# Minibinder design against GcrE

The target was GcrE from Corynebacterium.

Target sequence: MTVTAQPPMPDEPSEDVPSAPDMSIDAEALLLCALLWMNEGTATTRFIVEYLDPKDFYNPAYGRLFAIIAEHLSEGGLVHPATIAGRISQSGTTQPWPGRGYQMFIADIVHLNARPEQAHWYAEQVLATSYRRQFHRMAEVLVHTAEHAPEDALFETLLKHGRSQRAAWKRRTDFAISIRGIDK

Starting binder: MKKLNEEDKEFFRRLLRKLLKGYKDMDEEDREELKRKFRNIAKKLGLDEDFFEKEFDKEVKKVENQ

Here is the predicted structure of the unmutated complex.
């Protein structure tokens, strides 16, 4: 008899709240929890680790942890909360972790109710919010350009950012297609 | 079934060893919060409360003696 009774959690539809992350249901933390339990990983979880970038994370500490997970996996290591904690400990602690140090930071994530099978769902949400942030940053640049750049630079700047945004949108939308290709 | 339980127990012990290294430098509030989170982790792994209490207390004593 398995005593691992885990109620399904985070099937709740998400309404994006642009500026107020909810720590208890934060997709970034749930993704990291799911990845920390991956061990050698599946084709899906390994793809997620290779596909996402630390800059996709709004919270810089979560992005940092993601980068550590990705580096460990790329070196052939098993991704486990204890191996990642050990890696952090061995690399020195000159950079602070939020609050009460990396031990509590890892515990805050590992205890969450997320599993590797759910990682693709959280990864899609992380990519969606990352794309919206990129779009917002581009809008700010375009407003600044409109106010300050020479007239003969306006159209080329628009085209440059438009091409960049098309690539960002394709990256955002191709994720679901790529995941389905793995499951076949 | 006994093999799966033993792997989960070893997983839990390794995690305790890594995350409790700074335990004696934590204030009481942080210690209680960390213990609560480890209790949740043990439940997630299907480990009973007696095992959790024994292993957590054992690791705390080990860290406090260093």
């Amino acid at each position: 008899m398995t005593v691992t009774a885990q109620p399904p959690m985070p099937d709740e539809p998400s309404e994006d709240v642009p500026s107020a992350p909810d720590m208890s249901i934060d997709a970034e933390a749930l993704l990291l929890c799911a990845l920390l339990w991956m061990n050698e990983g599946t084709a899906t979880t390994r793809f997620i680790v290779e596909y996402l970038d630390p800059k996709d994370f709004y919270n810089p500490a979560y992005g940092r942890l993601f980068a550590i997970i990705a580096e460990h996996l790329s070196e052939g290591g098993l991704v486990h909360p204890a191996t990642i904690a050990g890696r952090i400990s061995q690399s020195g602690t000159t950079q602070p972790w939020p609050g009460r140090g990396y031990q509590m930071f890892i515990a805050d994530i590992v205890h969450l109710n997320a599993r590797p099978e759910q990682a693709h769902w959280y990864a899609e949400q992380v990519l969606a919010t990352s794309y919206r942030r990129q779009f917002h940053r581009m809008a700010e640049v375009l407003v600044h350009t409109a106010e300050h750049a020479p007239e003969d630079a306006l159209f080329e700047t628009l085209l440059k950012h438009g091409r960049s945004q098309r690539a960002a949108w394709k990256r955002r939308t191709d994720f679901a297609i790529s995941i389905r290709g793995i499951d076949k | 079934m006994k093999k799966l339980n033993e792997e989960d127990k070893e997983f839990f012990r390794r995690l305790l060893r890594k995350l409790l290294k700074g335990y004696k430098d934590m204030d009481e509030e942080d210690r209680e919060e960390l213990k609560r989170k480890f209790r949740n982790i043990a439940k997630k792994l299907g480990l009973d409360e007696d095992f959790f209490e024994k292993e957590f207390d054992k690791e705390v004593k080990k860290v406090e003696n260093q």

All structures and effects on binding described here came from a prediction model, not from laboratory measurements.

## Helix 2 and the target surface from R100 to A114

The first step was E33->Y in binder helix 2, where the glutamate formed a salt bridge with target R100 but also lay near the like-charged target D108. The mutation was expected to lower affinity for the target, so the starting sequence remained the working design. The model could not place the variant reliably. Losing the attraction to R100 may have cost more than was gained by removing a charge near D108.

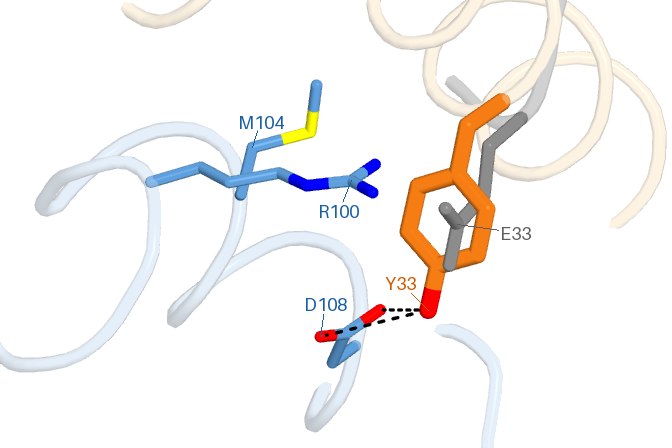
E33->Y near target R100, M104 and D108, with the old side chain in gray, the new one in orange and target residues in blue. Here and below, any dashes link polar atoms that lie close in one sampled model; the text follows the consensus of the predictions, so the two can differ.

Further along the helix came K44->R. The lysine rested against target W37 and hydrogen-bonded to the backbone of target L112 and A114. Per the model, the mutation probably enhanced recognition of the target, and it entered the working design. Arginine kept the same partners, so the contacts alone did not explain the gain. Its flat guanidinium group may suit a site that offers both an aromatic ring and backbone carbonyls.

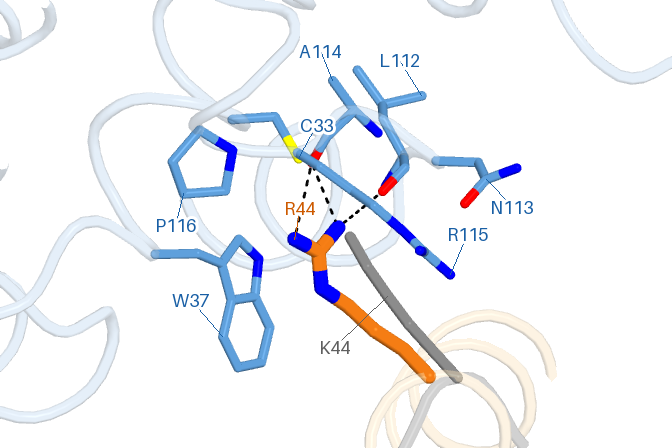
K44->R with target C33, W37 and L112 through P116.

K37->G removed a binder side chain that lay along target A107, D108 and H111 and formed a salt bridge with D108, though it also sat near the positive target R100. This probably left the binder holding the target far less tightly, and it was dropped. No dependable binding mode emerged. Glycine offers neither charge nor side-chain packing and tends to destabilize helices, so several causes were possible.

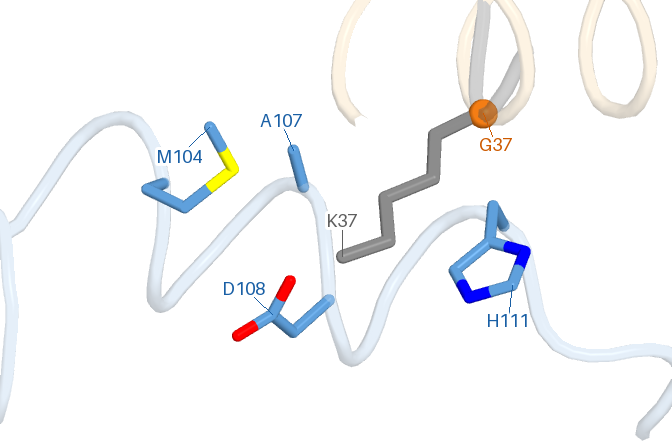
K37->G overlaid on the earlier design's pose, with target M104, A107, D108 and H111.

K37->Y put an aromatic ring in place of the same lysine and its salt bridge. Relative to the working design, the variant was predicted to be a much poorer binder and was discarded. Its position on the target was again uncertain. A large side chain apparently could not stand in for a flexible, positive one.

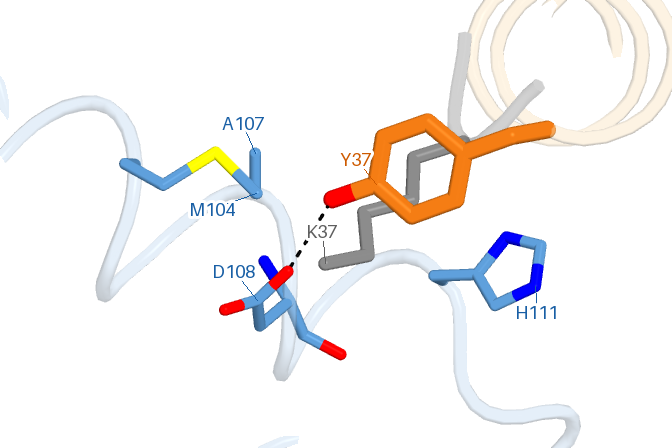
K37->Y with target M104, A107, D108 and H111.

K37->L tried a branched aliphatic residue where the lysine met target A107, D108 and H111. It was expected to lower affinity sharply, and lysine stayed. The model found no convincing arrangement for the complex. Since leucine favors helices, backbone flexibility was an unlikely common cause at this position, and the missing charge pair with D108 was a better candidate.

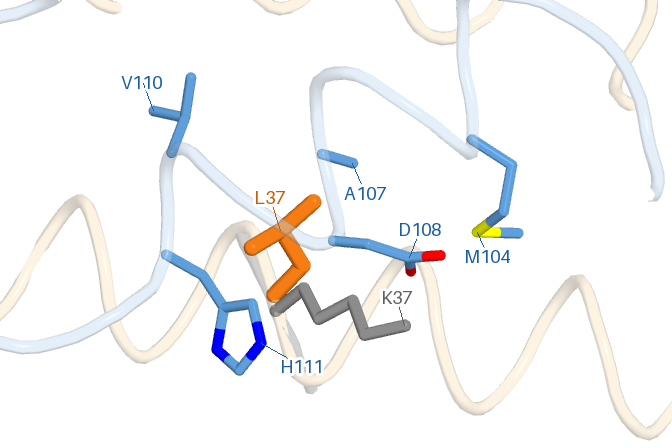
K37->L overlaid on the earlier design's pose, with target M104, A107, D108, V110 and H111.

## Helix 1 and the target surface around P81 and I106

L19->W enlarged a binder residue that sat against target Q103, I106 and A107. Per the model, it probably impaired recognition, and it was not kept. The binder shifted, with the tryptophan lying on target M104 and D108 instead. Binder L4, F11 and L15 gained contacts with target H80, A85 and M104, respectively, while binder F11, R14 and L15 lost theirs with target H80, A82 and P81. The indole was likely too large for the leucine's site, forcing a less favorable fit.

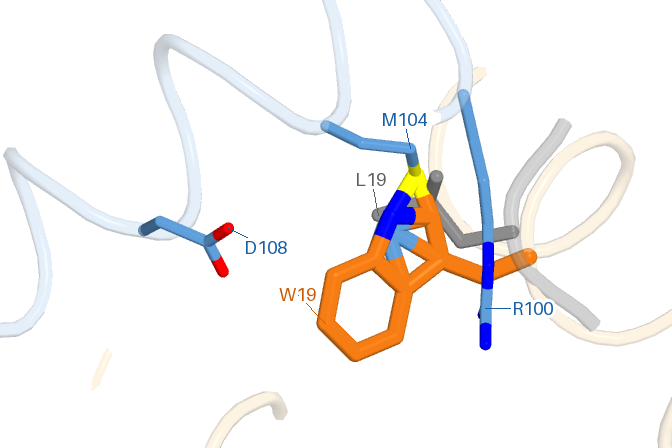
L19->W with target R100, M104 and D108, the old binder overlaid on the new pose.

One turn away, L15->Y replaced the binder leucine that covered target P81 and A82. The binder probably bound far less tightly as a result, so leucine was retained. The variant could not be positioned with any certainty. This small nonpolar patch may have had no room for a ring and no partner for its hydroxyl.

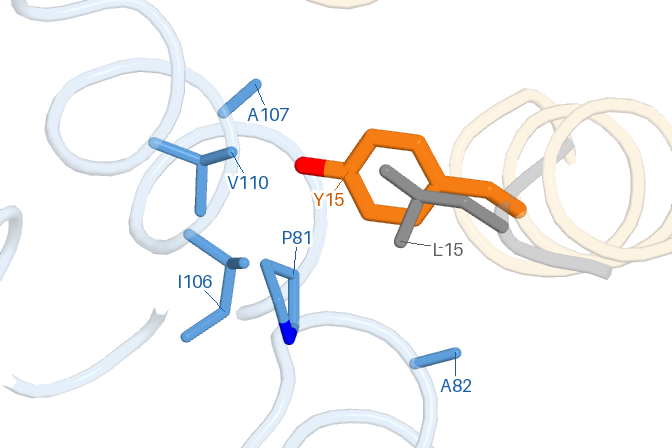
L15->Y with target P81, A82, I106, A107 and V110.

Next was R14->K, at a binder arginine that leaned on target A82. The variant was predicted to bind about as well as the working design and was not adopted. Lysine only grazed A82, which suggested that this contact contributed little.

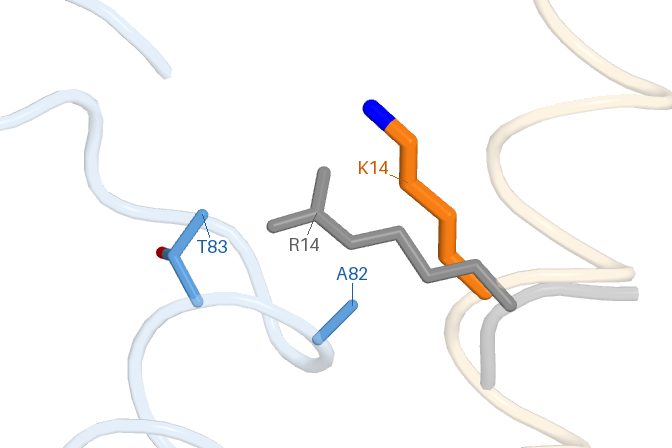
R14->K with target A82 and T83.

## Around target Q103 and M104

L34->M changed a leucine in binder helix 2 that touched target M104. It was expected to raise affinity and joined K44->R in the working design. Methionine kept the M104 contact and also reached target Q103 and A107. Its longer, unbranched chain probably followed the surface of the target helix more closely.

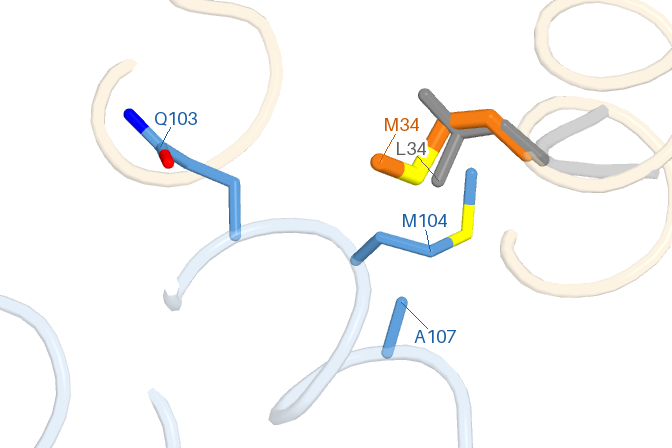
L34->M with target Q103, M104 and A107.

K21->S shortened a residue in binder helix 1 that only brushed target S89 and Q103. Per the model, this probably enhanced recognition, and it was carried forward. The serine hydrogen-bonded to Q103. A defined bond from a short side chain was likely worth more than glancing contact from a long, mobile one.

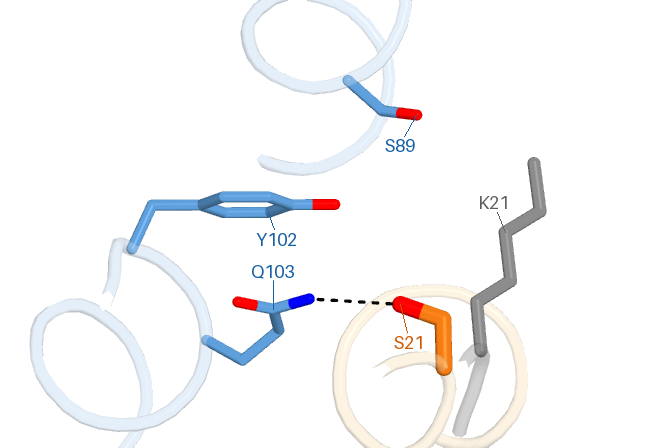
K21->S with target S89, Y102 and Q103.

## The W37 to H111 face and the binder loop

I41->N made a polar residue of the binder isoleucine nestled against target W37, V110 and H111. It probably left the binder binding much less tightly and was rejected. The model gave no trustworthy placement. An amide is costly to bury without hydrogen-bond partners, and this largely hydrophobic patch probably needed a nonpolar side chain.

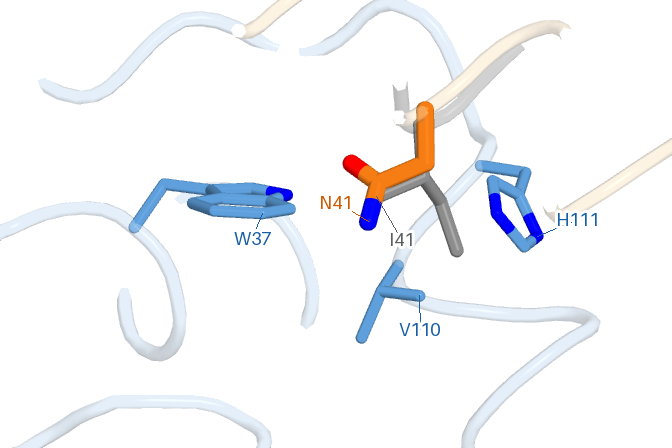
I41->N with target W37, V110 and H111.

D27->S lay in the loop between the binder helices, where the aspartate made no consistent contact with the target. The variant was predicted to be about equivalent to the working design, which kept aspartate. Serine did not engage the target either, which likely explained the indifference.

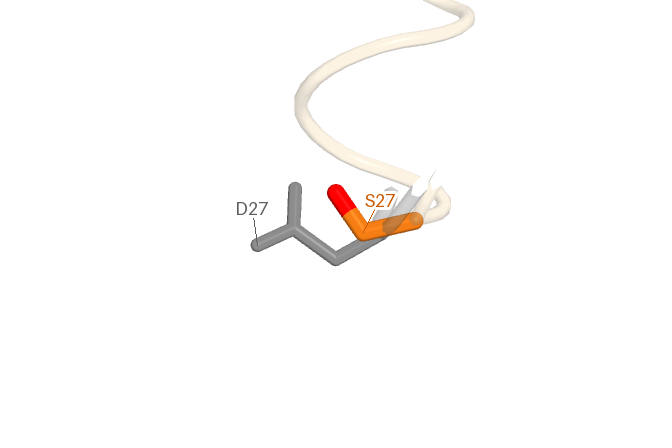
D27->S, with no target residue close enough to be drawn.

K37->M returned to the binder lysine that lay along target A107, D108 and H111 and paired with the charge of D108. It was expected to lower affinity and was set aside. Methionine preserved the packing and added target M104, which binder M26 and E33 now touched too, but the salt bridge was gone. The predicted loss was milder than with glycine, tyrosine or leucine, although the working design had changed in between. Together, these variants suggested that a long, unbranched chain fitted the site but that extra packing could not replace the charge.

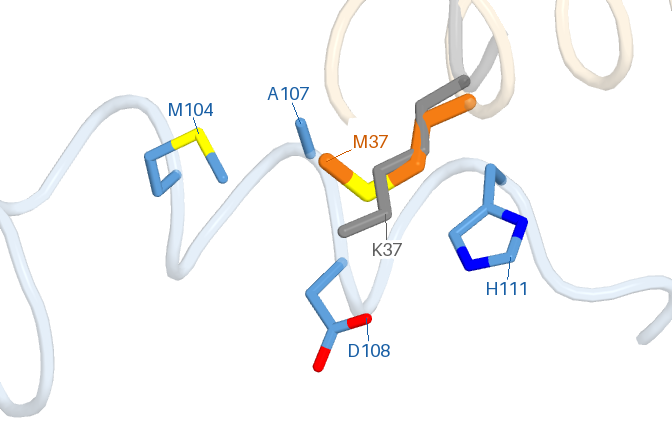
K37->M with target M104, A107, D108 and H111.

## Helix 1 near target H80 and its outer positions

F11->Q replaced a binder phenylalanine that rested on target H80. Per the model, it probably improved recognition, and it became part of the working design. Glutamine still lay against H80 and now hydrogen-bonded to it as well. An amide may suit this polar loop histidine better than a purely hydrophobic ring does.

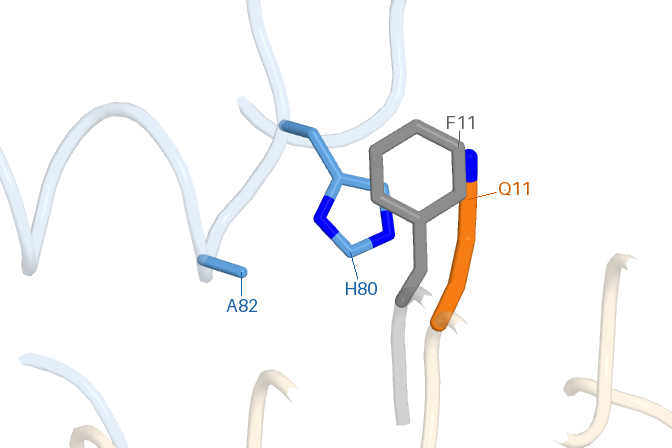
F11->Q with target H80 and A82.

E7->K reversed the charge of a binder residue that had no lasting contact with the target. It probably left binding about as tight as before and was not taken up. The lysine also stayed clear of the target, so charge here appeared to matter little.

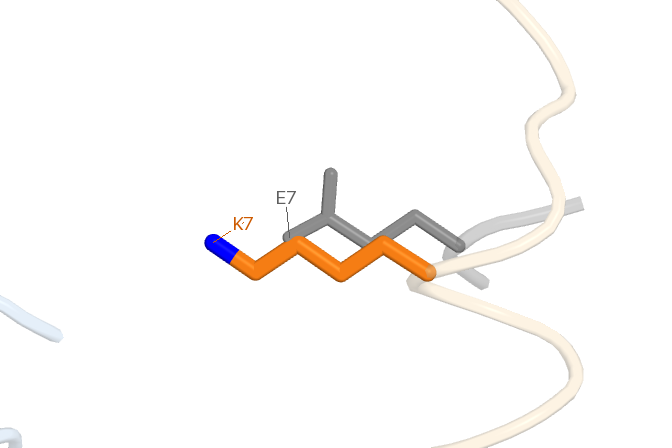
E7->K, with no target residue close enough to be drawn.

R17->K exchanged one basic residue for another at a binder position that did not consistently touch the target. The variant was predicted to match the working design roughly, and arginine stayed. Lysine found no partner either, as would be expected for a position outside the interface.

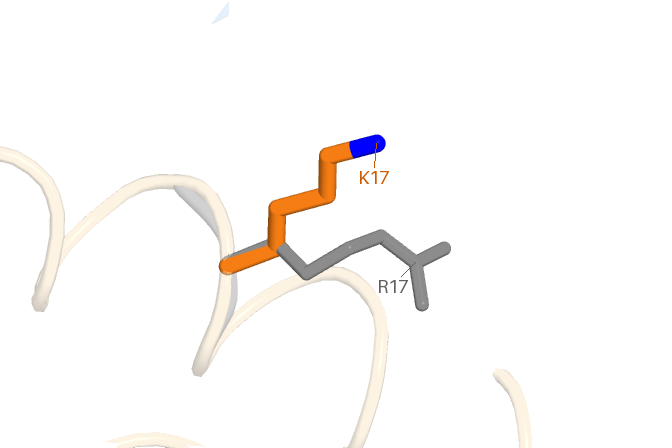
R17->K, with no target residue close enough to be drawn.

## The resulting complex

The best design carried F11->Q + K21->S + L34->M + K44->R. It was predicted to bind far better than the starting binder, and its interface was modelled with confidence.

Final binder: MKKLNEEDKEQFRRLLRKLLSGYKDMDEEDREEMKRKFRNIAKRLGLDEDFFEKEFDKEVKKVENQ

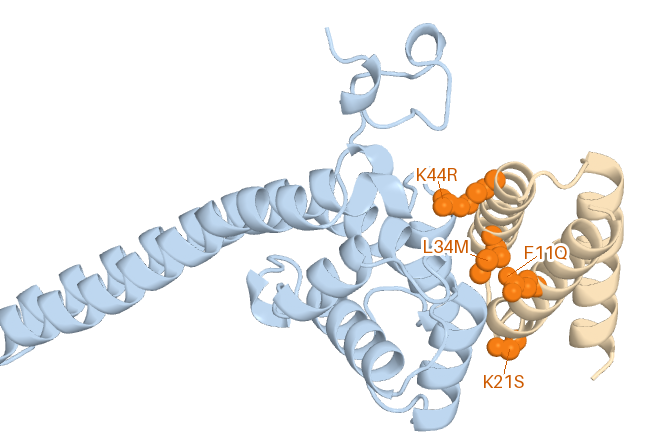
The whole final complex, with the target in pale blue, the binder in pale orange and the side chains that differ from the start as orange spheres.

## What the predictions favored

The predictions favored an aliphatic core: binder L15 on target P81 and A82, L19 on target Q103, I106 and A107, M34 on target Q103, M104 and A107, and I41 on target W37, V110 and H111. Around it they favored specific polar partners. Binder K37 supplied a long, positive side chain for target D108, and R44 met target W37 and the backbone of L112 and A114. Neutral hydrogen-bonding residues suited the edges, with binder Q11 at target H80 and S21 at target Q103.

Binder K18 (on target A82, A85 and G86), D30 (paired with target R100), N40 (bonded to target H111) and L45 (on target W37) also contributed contacts, but were never varied.

The changes to avoid, according to the predictions, were bulky aromatics at binder positions 15 and 19, tyrosine in place of E33, an uncharged residue at 37 and a polar one such as asparagine at 41. The substitutions tried at binder positions 7, 14, 17 and 27 made little predicted difference.